The surface in play belongs to a Roadblock/LAMTOR2 domain-containing protein from Anaeromyxobacter. It runs from Gly2, Phe3 and Arg4, across the loop and strand from Ile28 to Val34, to a helix bearing Leu42, Lys43 and Leu46. Tyr89, Glu118 and Leu119 lie near the Phe3 end.

Target sequence: MGFREHLQEICRRCDGAVACTLMGMDGIEVDSHVEAEADVDLKSLLIEYSGLFRSAREASETHAAGGLAELSLSTDRILTVARVVNPEYFMVMALAPDGNFGKARYLLRVTAPRLRSEL

Starting nanobody: QVQLVETGGGLVQAGGSLRLSCATSGFTFKYYPMGWYRQAPGKERELVASITDRGSTEYADSVKGRFTISRDNAKNTISLEMNSLKPDDTAVYYCNIETGLFGSFHNWGQGTQVTVSS

Numbering is sequential along each chain, with no antibody scheme applied. All structures and outcomes here are computed, and none is measured by experiment.

## Trial 1: P33A/L101G

What is the predicted consequence of P33A/L101G for binding? It is enhanced, and both changes are carried forward.

In the binder's CDR1, Pro33 rests against target Asp31, whereas alanine only grazes that area. In CDR3, Leu101 contacts target Val34 and hydrogen-bonds through its backbone to Glu29, Ser32 and Lys43. Glycine bonds only to Ser32, backbone to backbone, while binder Glu98, Thr99 and Phe102 gain contacts with target Arg4, Glu29 and Ser32, respectively. A more flexible loop may settle better along the strand, though neither change can be credited alone.

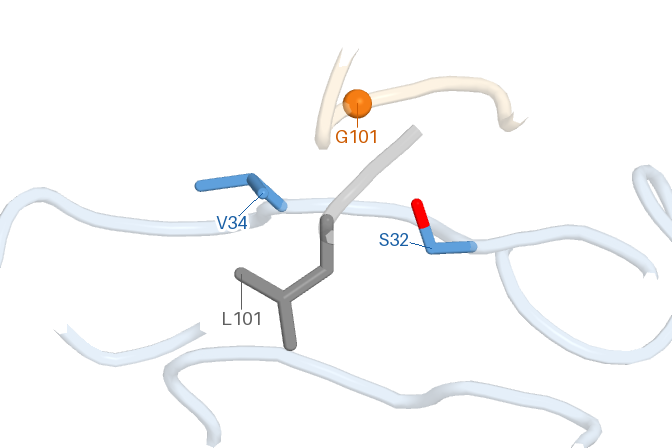
L101G beside target Ser32 and Val34, with the designs overlaid and the old side chain gray, the new one orange and target residues blue. The close-ups each come from a single predicted structure, whose polar contacts are dashed; the text goes by what most predictions agree on, which may be fewer bonds.

## Trial 2: Y32L

Is Y32L favourable or unfavourable for binding? It is predicted to be strongly unfavourable.

The binder's Tyr32, in CDR1, lies against target Ile28, Glu29 and Val30. With leucine, no reliable binding arrangement emerges. A shorter, branched side chain probably cannot replace the flat ring and its polar tip.

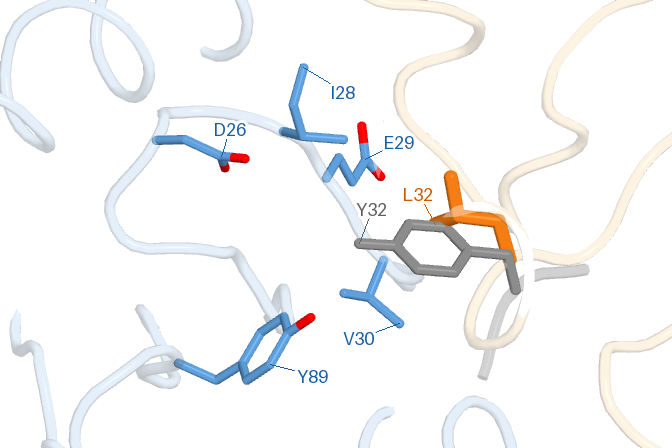
Y32L with target Ile28, Glu29, Val30 and Tyr89.

## Trial 3: T99E

Does T99E leave binding unchanged? No, predicted binding falls sharply.

Thr99 of CDR3 contacts target Glu29 and makes backbone hydrogen bonds with Ser32. The glutamate variant cannot be placed with confidence. Its longer side chain may not fit, and its charge is likely unwelcome near target Glu29 and Asp31.

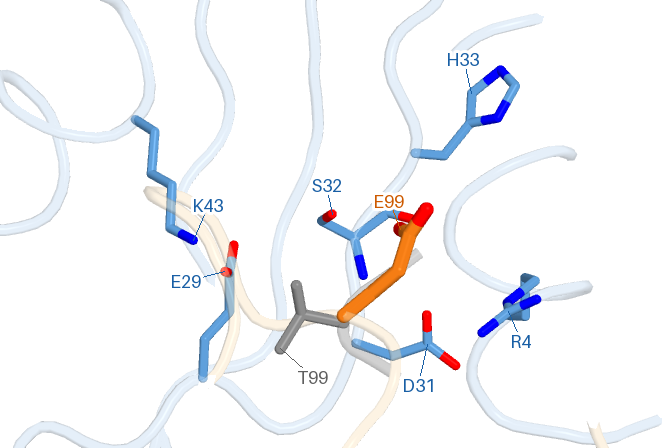
T99E near target Glu29, Asp31 and Ser32, with the designs overlaid.

## Trial 4: F102M

What does F102M mean for binding? The prediction is a large reduction.

Phe102 of CDR3 sits between the target's strand and helix, touching Glu29, Ser32, Val34, Leu42, Lys43 and Leu46. Methionine yields no dependable complex. It is also hydrophobic, so the broad, rigid shape of the ring seems to matter.

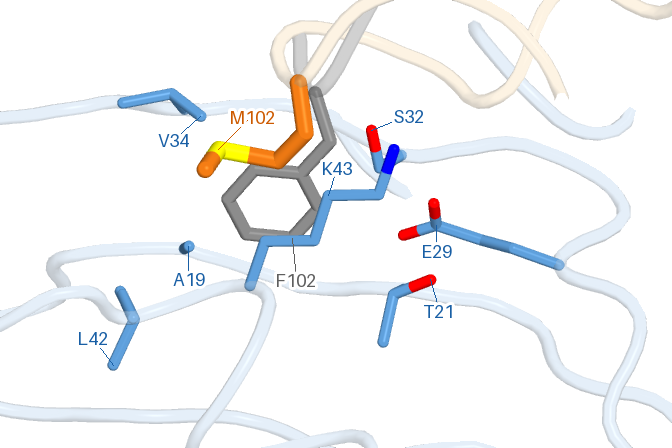
F102M among target Val34, Leu42 and Lys43, with the designs overlaid.

## Trial 5: Y32N/D53S

Does Y32N/D53S favour or disfavour binding? The model strongly disfavours it.

Asparagine removes the binder's ring from target Ile28, Glu29 and Val30. Serine replaces Asp53 of CDR2, which touches target Phe3 but lies near the like-charged Asp31. Any relief of repulsion is not enough to give a credible complex. Losing Tyr32 could explain this, leaving the effect of D53S unknown.

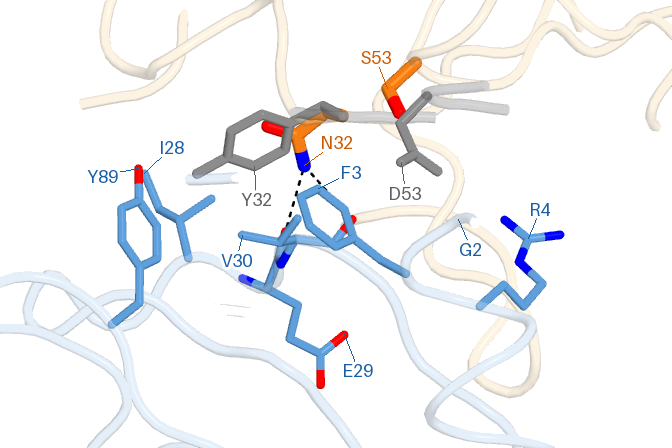
Y32N/D53S with target Phe3, Ile28, Glu29 and Val30.

## Trial 6: Y32Q/G101L

Is binding the same after Y32Q/G101L? No, it is predicted to go down.

The binder's Gln32 touches target Val30 and hydrogen-bonds to the Glu29 backbone, but gives up Ile28. Restoring Leu101 recovers contact with target Val34, while the backbone-to-backbone pairing with Ser32 disappears. Binder Phe102 also loses both Ser32 and Val34, suggesting that leucine displaces its neighbour. Either change could account for the decline.

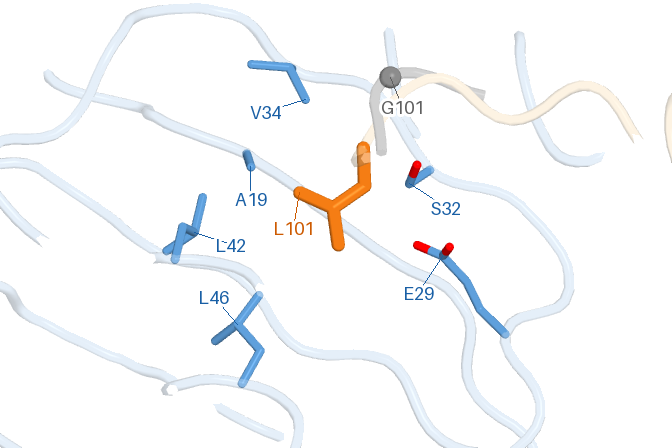
G101L near target Ser32, Val34 and Leu42.

## Trial 7: Y31I/F102L

How does the Y31I/F102L variant fare against the target? Its expected binding is greatly reduced.

Two binder rings go at once: Tyr31 of CDR1, which contacts target Phe3, Tyr89 and Leu119, and Phe102. The model finds no convincing fit. Trial 4 makes the loss of Phe102 a plausible cause, but the share due to Ile31 is unresolved.

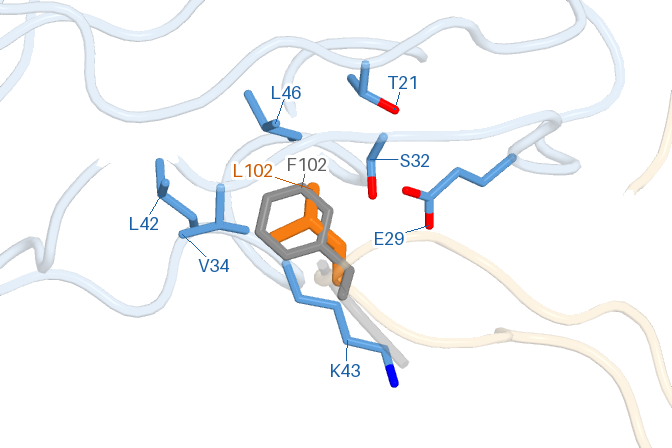
F102L among target Val34, Leu42, Lys43 and Leu46.

## Trial 8: G26A

Is G26A a help or a hindrance to binding? It is a major hindrance, by prediction.

The binder's Gly26, in CDR1, only brushes target Ile28, and alanine makes no consistent contact. That hardly explains so large a drop. Glycine may allow a backbone turn that the loop needs.

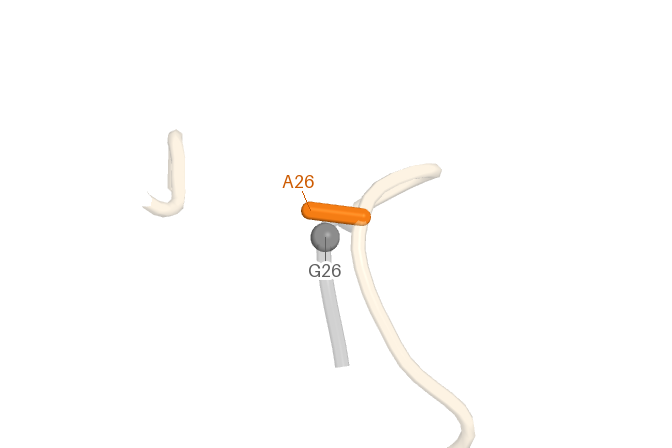
G26A, with no target residue close enough to draw.

## Trial 9: K30G/T52S

Does K30G/T52S leave binding as it is? No, computed binding drops steeply.

Lys30 of CDR1 has no lasting contact with the target, and Thr52 of CDR2 only skims target Arg4. Even so, the variant's placement is uncertain. The contacts offer no explanation, though either change might loosen its loop.

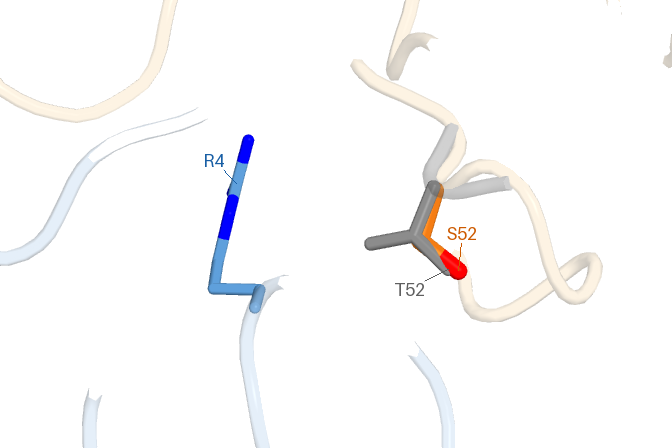
T52S beside target Arg4, with the designs overlaid.

## Trial 10: R54W

What follows for binding from R54W? A large predicted reduction.

Arg54 of CDR2 touches target Gly2 and forms a salt bridge with Glu118. Tryptophan gives no trustworthy complex. It removes the charge and adds a bulky ring that may be hard to accommodate here, and this trial alone cannot separate those effects.

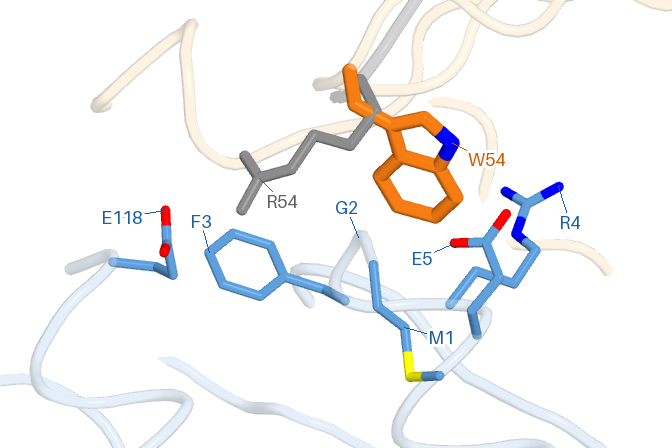
R54W near target Gly2 and Glu118, with the designs overlaid.

## Trial 11: Y32W/T99L

Is Y32W/T99L favourable for binding, or unfavourable? The computation finds it very unfavourable.

Both binder positions adjoin target Glu29, and both side chains grow. Tryptophan may be too wide for the space tyrosine fills, while leucine replaces a small polar group beside an acid. With no reliable structure, the blame cannot be divided.

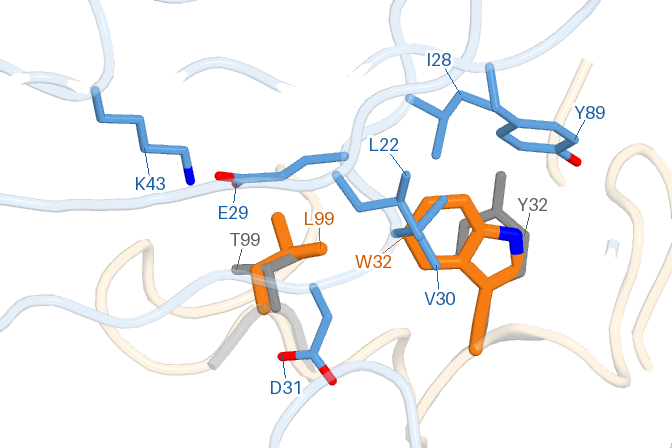
Y32W/T99L around target Ile28, Glu29 and Val30, with the designs overlaid.

## Trial 12: Y32I

Does binding hold steady with Y32I? No, it is predicted to go far down.

Like leucine, isoleucine at binder position 32 leaves no well-defined complex. Hydrophobicity alone is evidently insufficient against target Ile28, Glu29 and Val30.

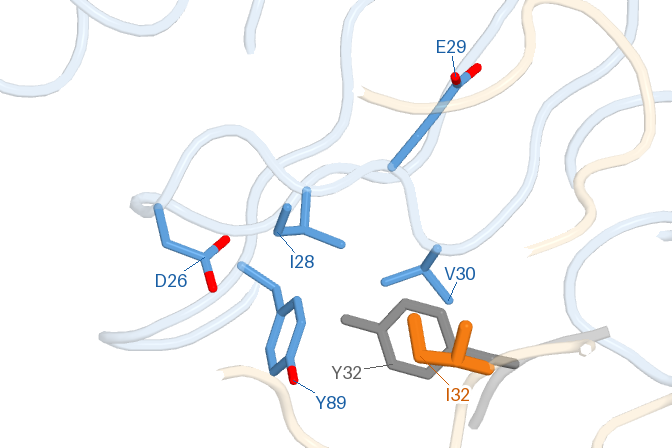
Y32I with target Ile28, Glu29, Val30 and Tyr89.

## Trial 13: R54V

What is the consequence of R54V for binding? Predicted binding is enhanced, and Val54 joins Ala33 and Gly101 in the best design so far.

Valine keeps the binder's contact with target Gly2 and loses the salt bridge to Glu118. The bridge is therefore dispensable, which points to bulk or shape as tryptophan's problem. No new contact explains the gain, but a compact side chain may cost less to immobilise than arginine.

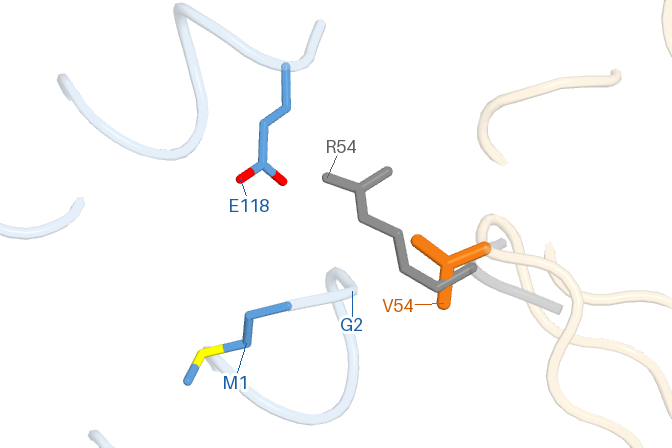
R54V near target Met1, Gly2 and Glu118.

## Trial 14: G100L

Does G100L work for or against binding? It is predicted to be strongly favourable, and it is carried forward.

Gly100 of CDR3 only lightly meets target Arg4, Asp31 and Ser32. Leucine rests on Ser32 and hydrogen-bonds through its backbone to Glu29. The other loops gain too: binder Ala33 pairs with the backbone of target Val30, Thr52 presses against Arg4, and Asp53 bonds to the Phe3 backbone.

In exchange, binder Val2 leaves target Ile28, Glu98 loses a backbone bond to Arg4, and Thr99 no longer packs against Glu29. Leucine probably fills spare room and steadies CDR3, reseating the whole binder.

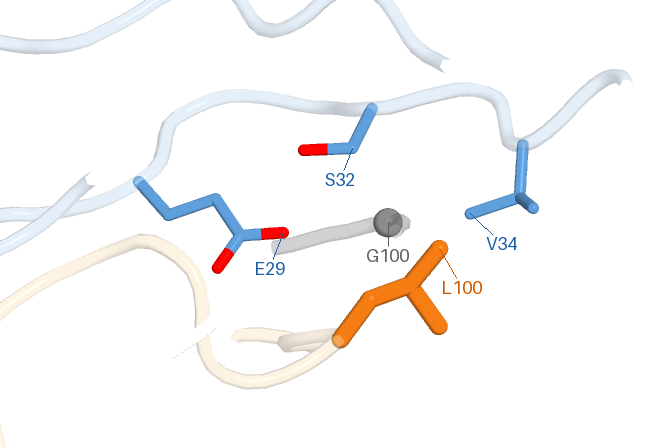
G100L beside target Glu29, Ser32 and Val34, with the designs overlaid.

## Trial 15: Y31M/Y32F

Does Y31M/Y32F leave binding unaffected? No, modelled binding falls a long way.

The binder's Met31 keeps target Phe3, Tyr89 and Leu119 and adds Val30. Phe32 still covers Ile28, Glu29 and Val30, but cannot make the hydrogen bond that Tyr32 now forms with target Tyr89. The contacts that binder Ala33, Thr52 and Asp53 gained in trial 14 vanish, despite some gains in CDR3. The missing hydroxyl is a likely cause, although Y32F is not tested alone.

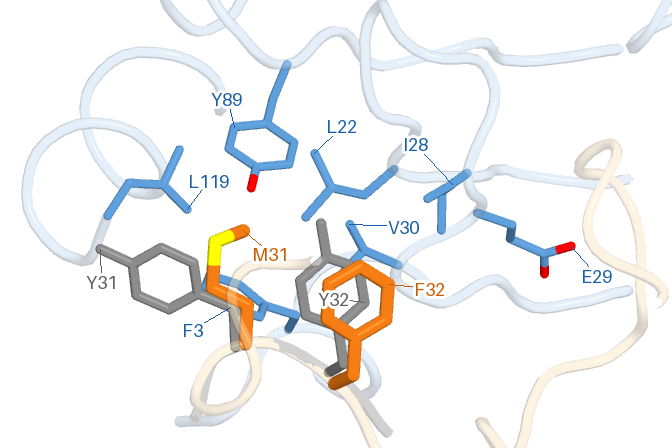
Y31M/Y32F with target Phe3, Val30, Tyr89 and Leu119.

## Trial 16: Y31L

What does Y31L do to binding? It is essentially unaltered in the prediction, and Tyr31 stays.

Leucine contacts the same target residues as tyrosine: Phe3, Tyr89 and Leu119. This hydrophobic patch apparently needs no ring from the binder, which adds to the suspicion of Y32F in trial 15.

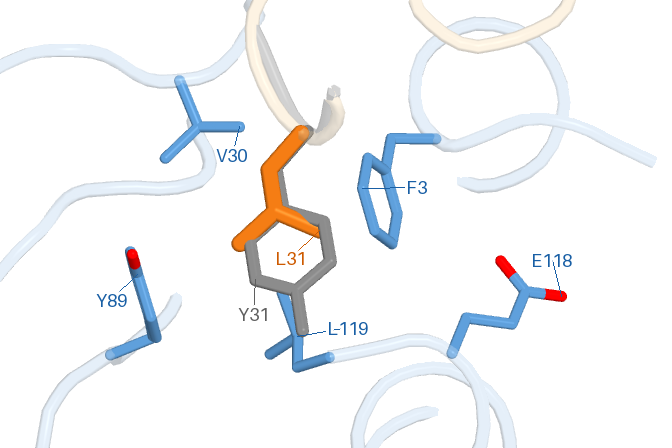
Y31L against target Phe3, Tyr89 and Leu119.

## The final design

The best design overall comes from trial 14 and carries P33A/R54V/G100L/L101G. Its interface is confidently modelled, and its predicted binding is far better than the starting nanobody's.

Final sequence: QVQLVETGGGLVQAGGSLRLSCATSGFTFKYYAMGWYRQAPGKERELVASITDVGSTEYADSVKGRFTISRDNAKNTISLEMNSLKPDDTAVYYCNIETLGFGSFHNWGQGTQVTVSS

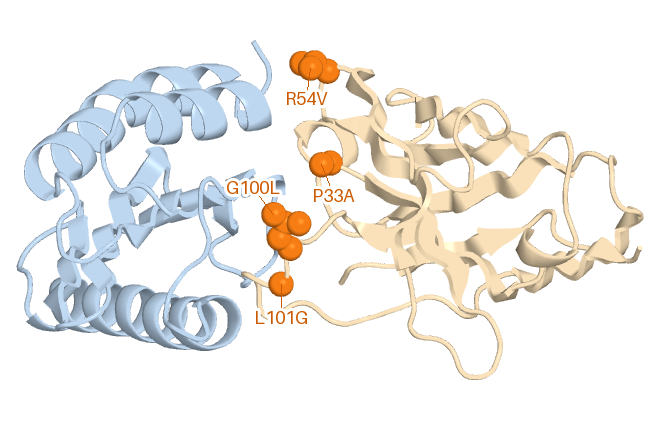
The final complex, with the target pale blue, the binder pale orange and the changed side chains as orange spheres.

The predictions favour two aromatic anchors on the binder. Phe102 fills the hollow formed by target Ala19, Thr21, Val34, Leu42, Lys43 and Leu46. Tyr32 covers Ile28 to Val30 and hydrogen-bonds to Tyr89. Binder position 31 accepts tyrosine or leucine against the Phe3 patch.

In CDR3, the favoured run is a small polar Thr99, a space-filling Leu100 and a flexible Gly101, all hydrogen-bonding to target Glu29, with Glu98 forming a salt bridge to Arg4. Ala33, adopted together with Gly101, pairs with the target's backbone, and compact valine suits position 54.

The predictions argue against replacing Tyr32 or Phe102, putting glutamate at 99 or tryptophan at 54, and making G26A or K30G/T52S, which fare poorly despite involving little direct contact with the target.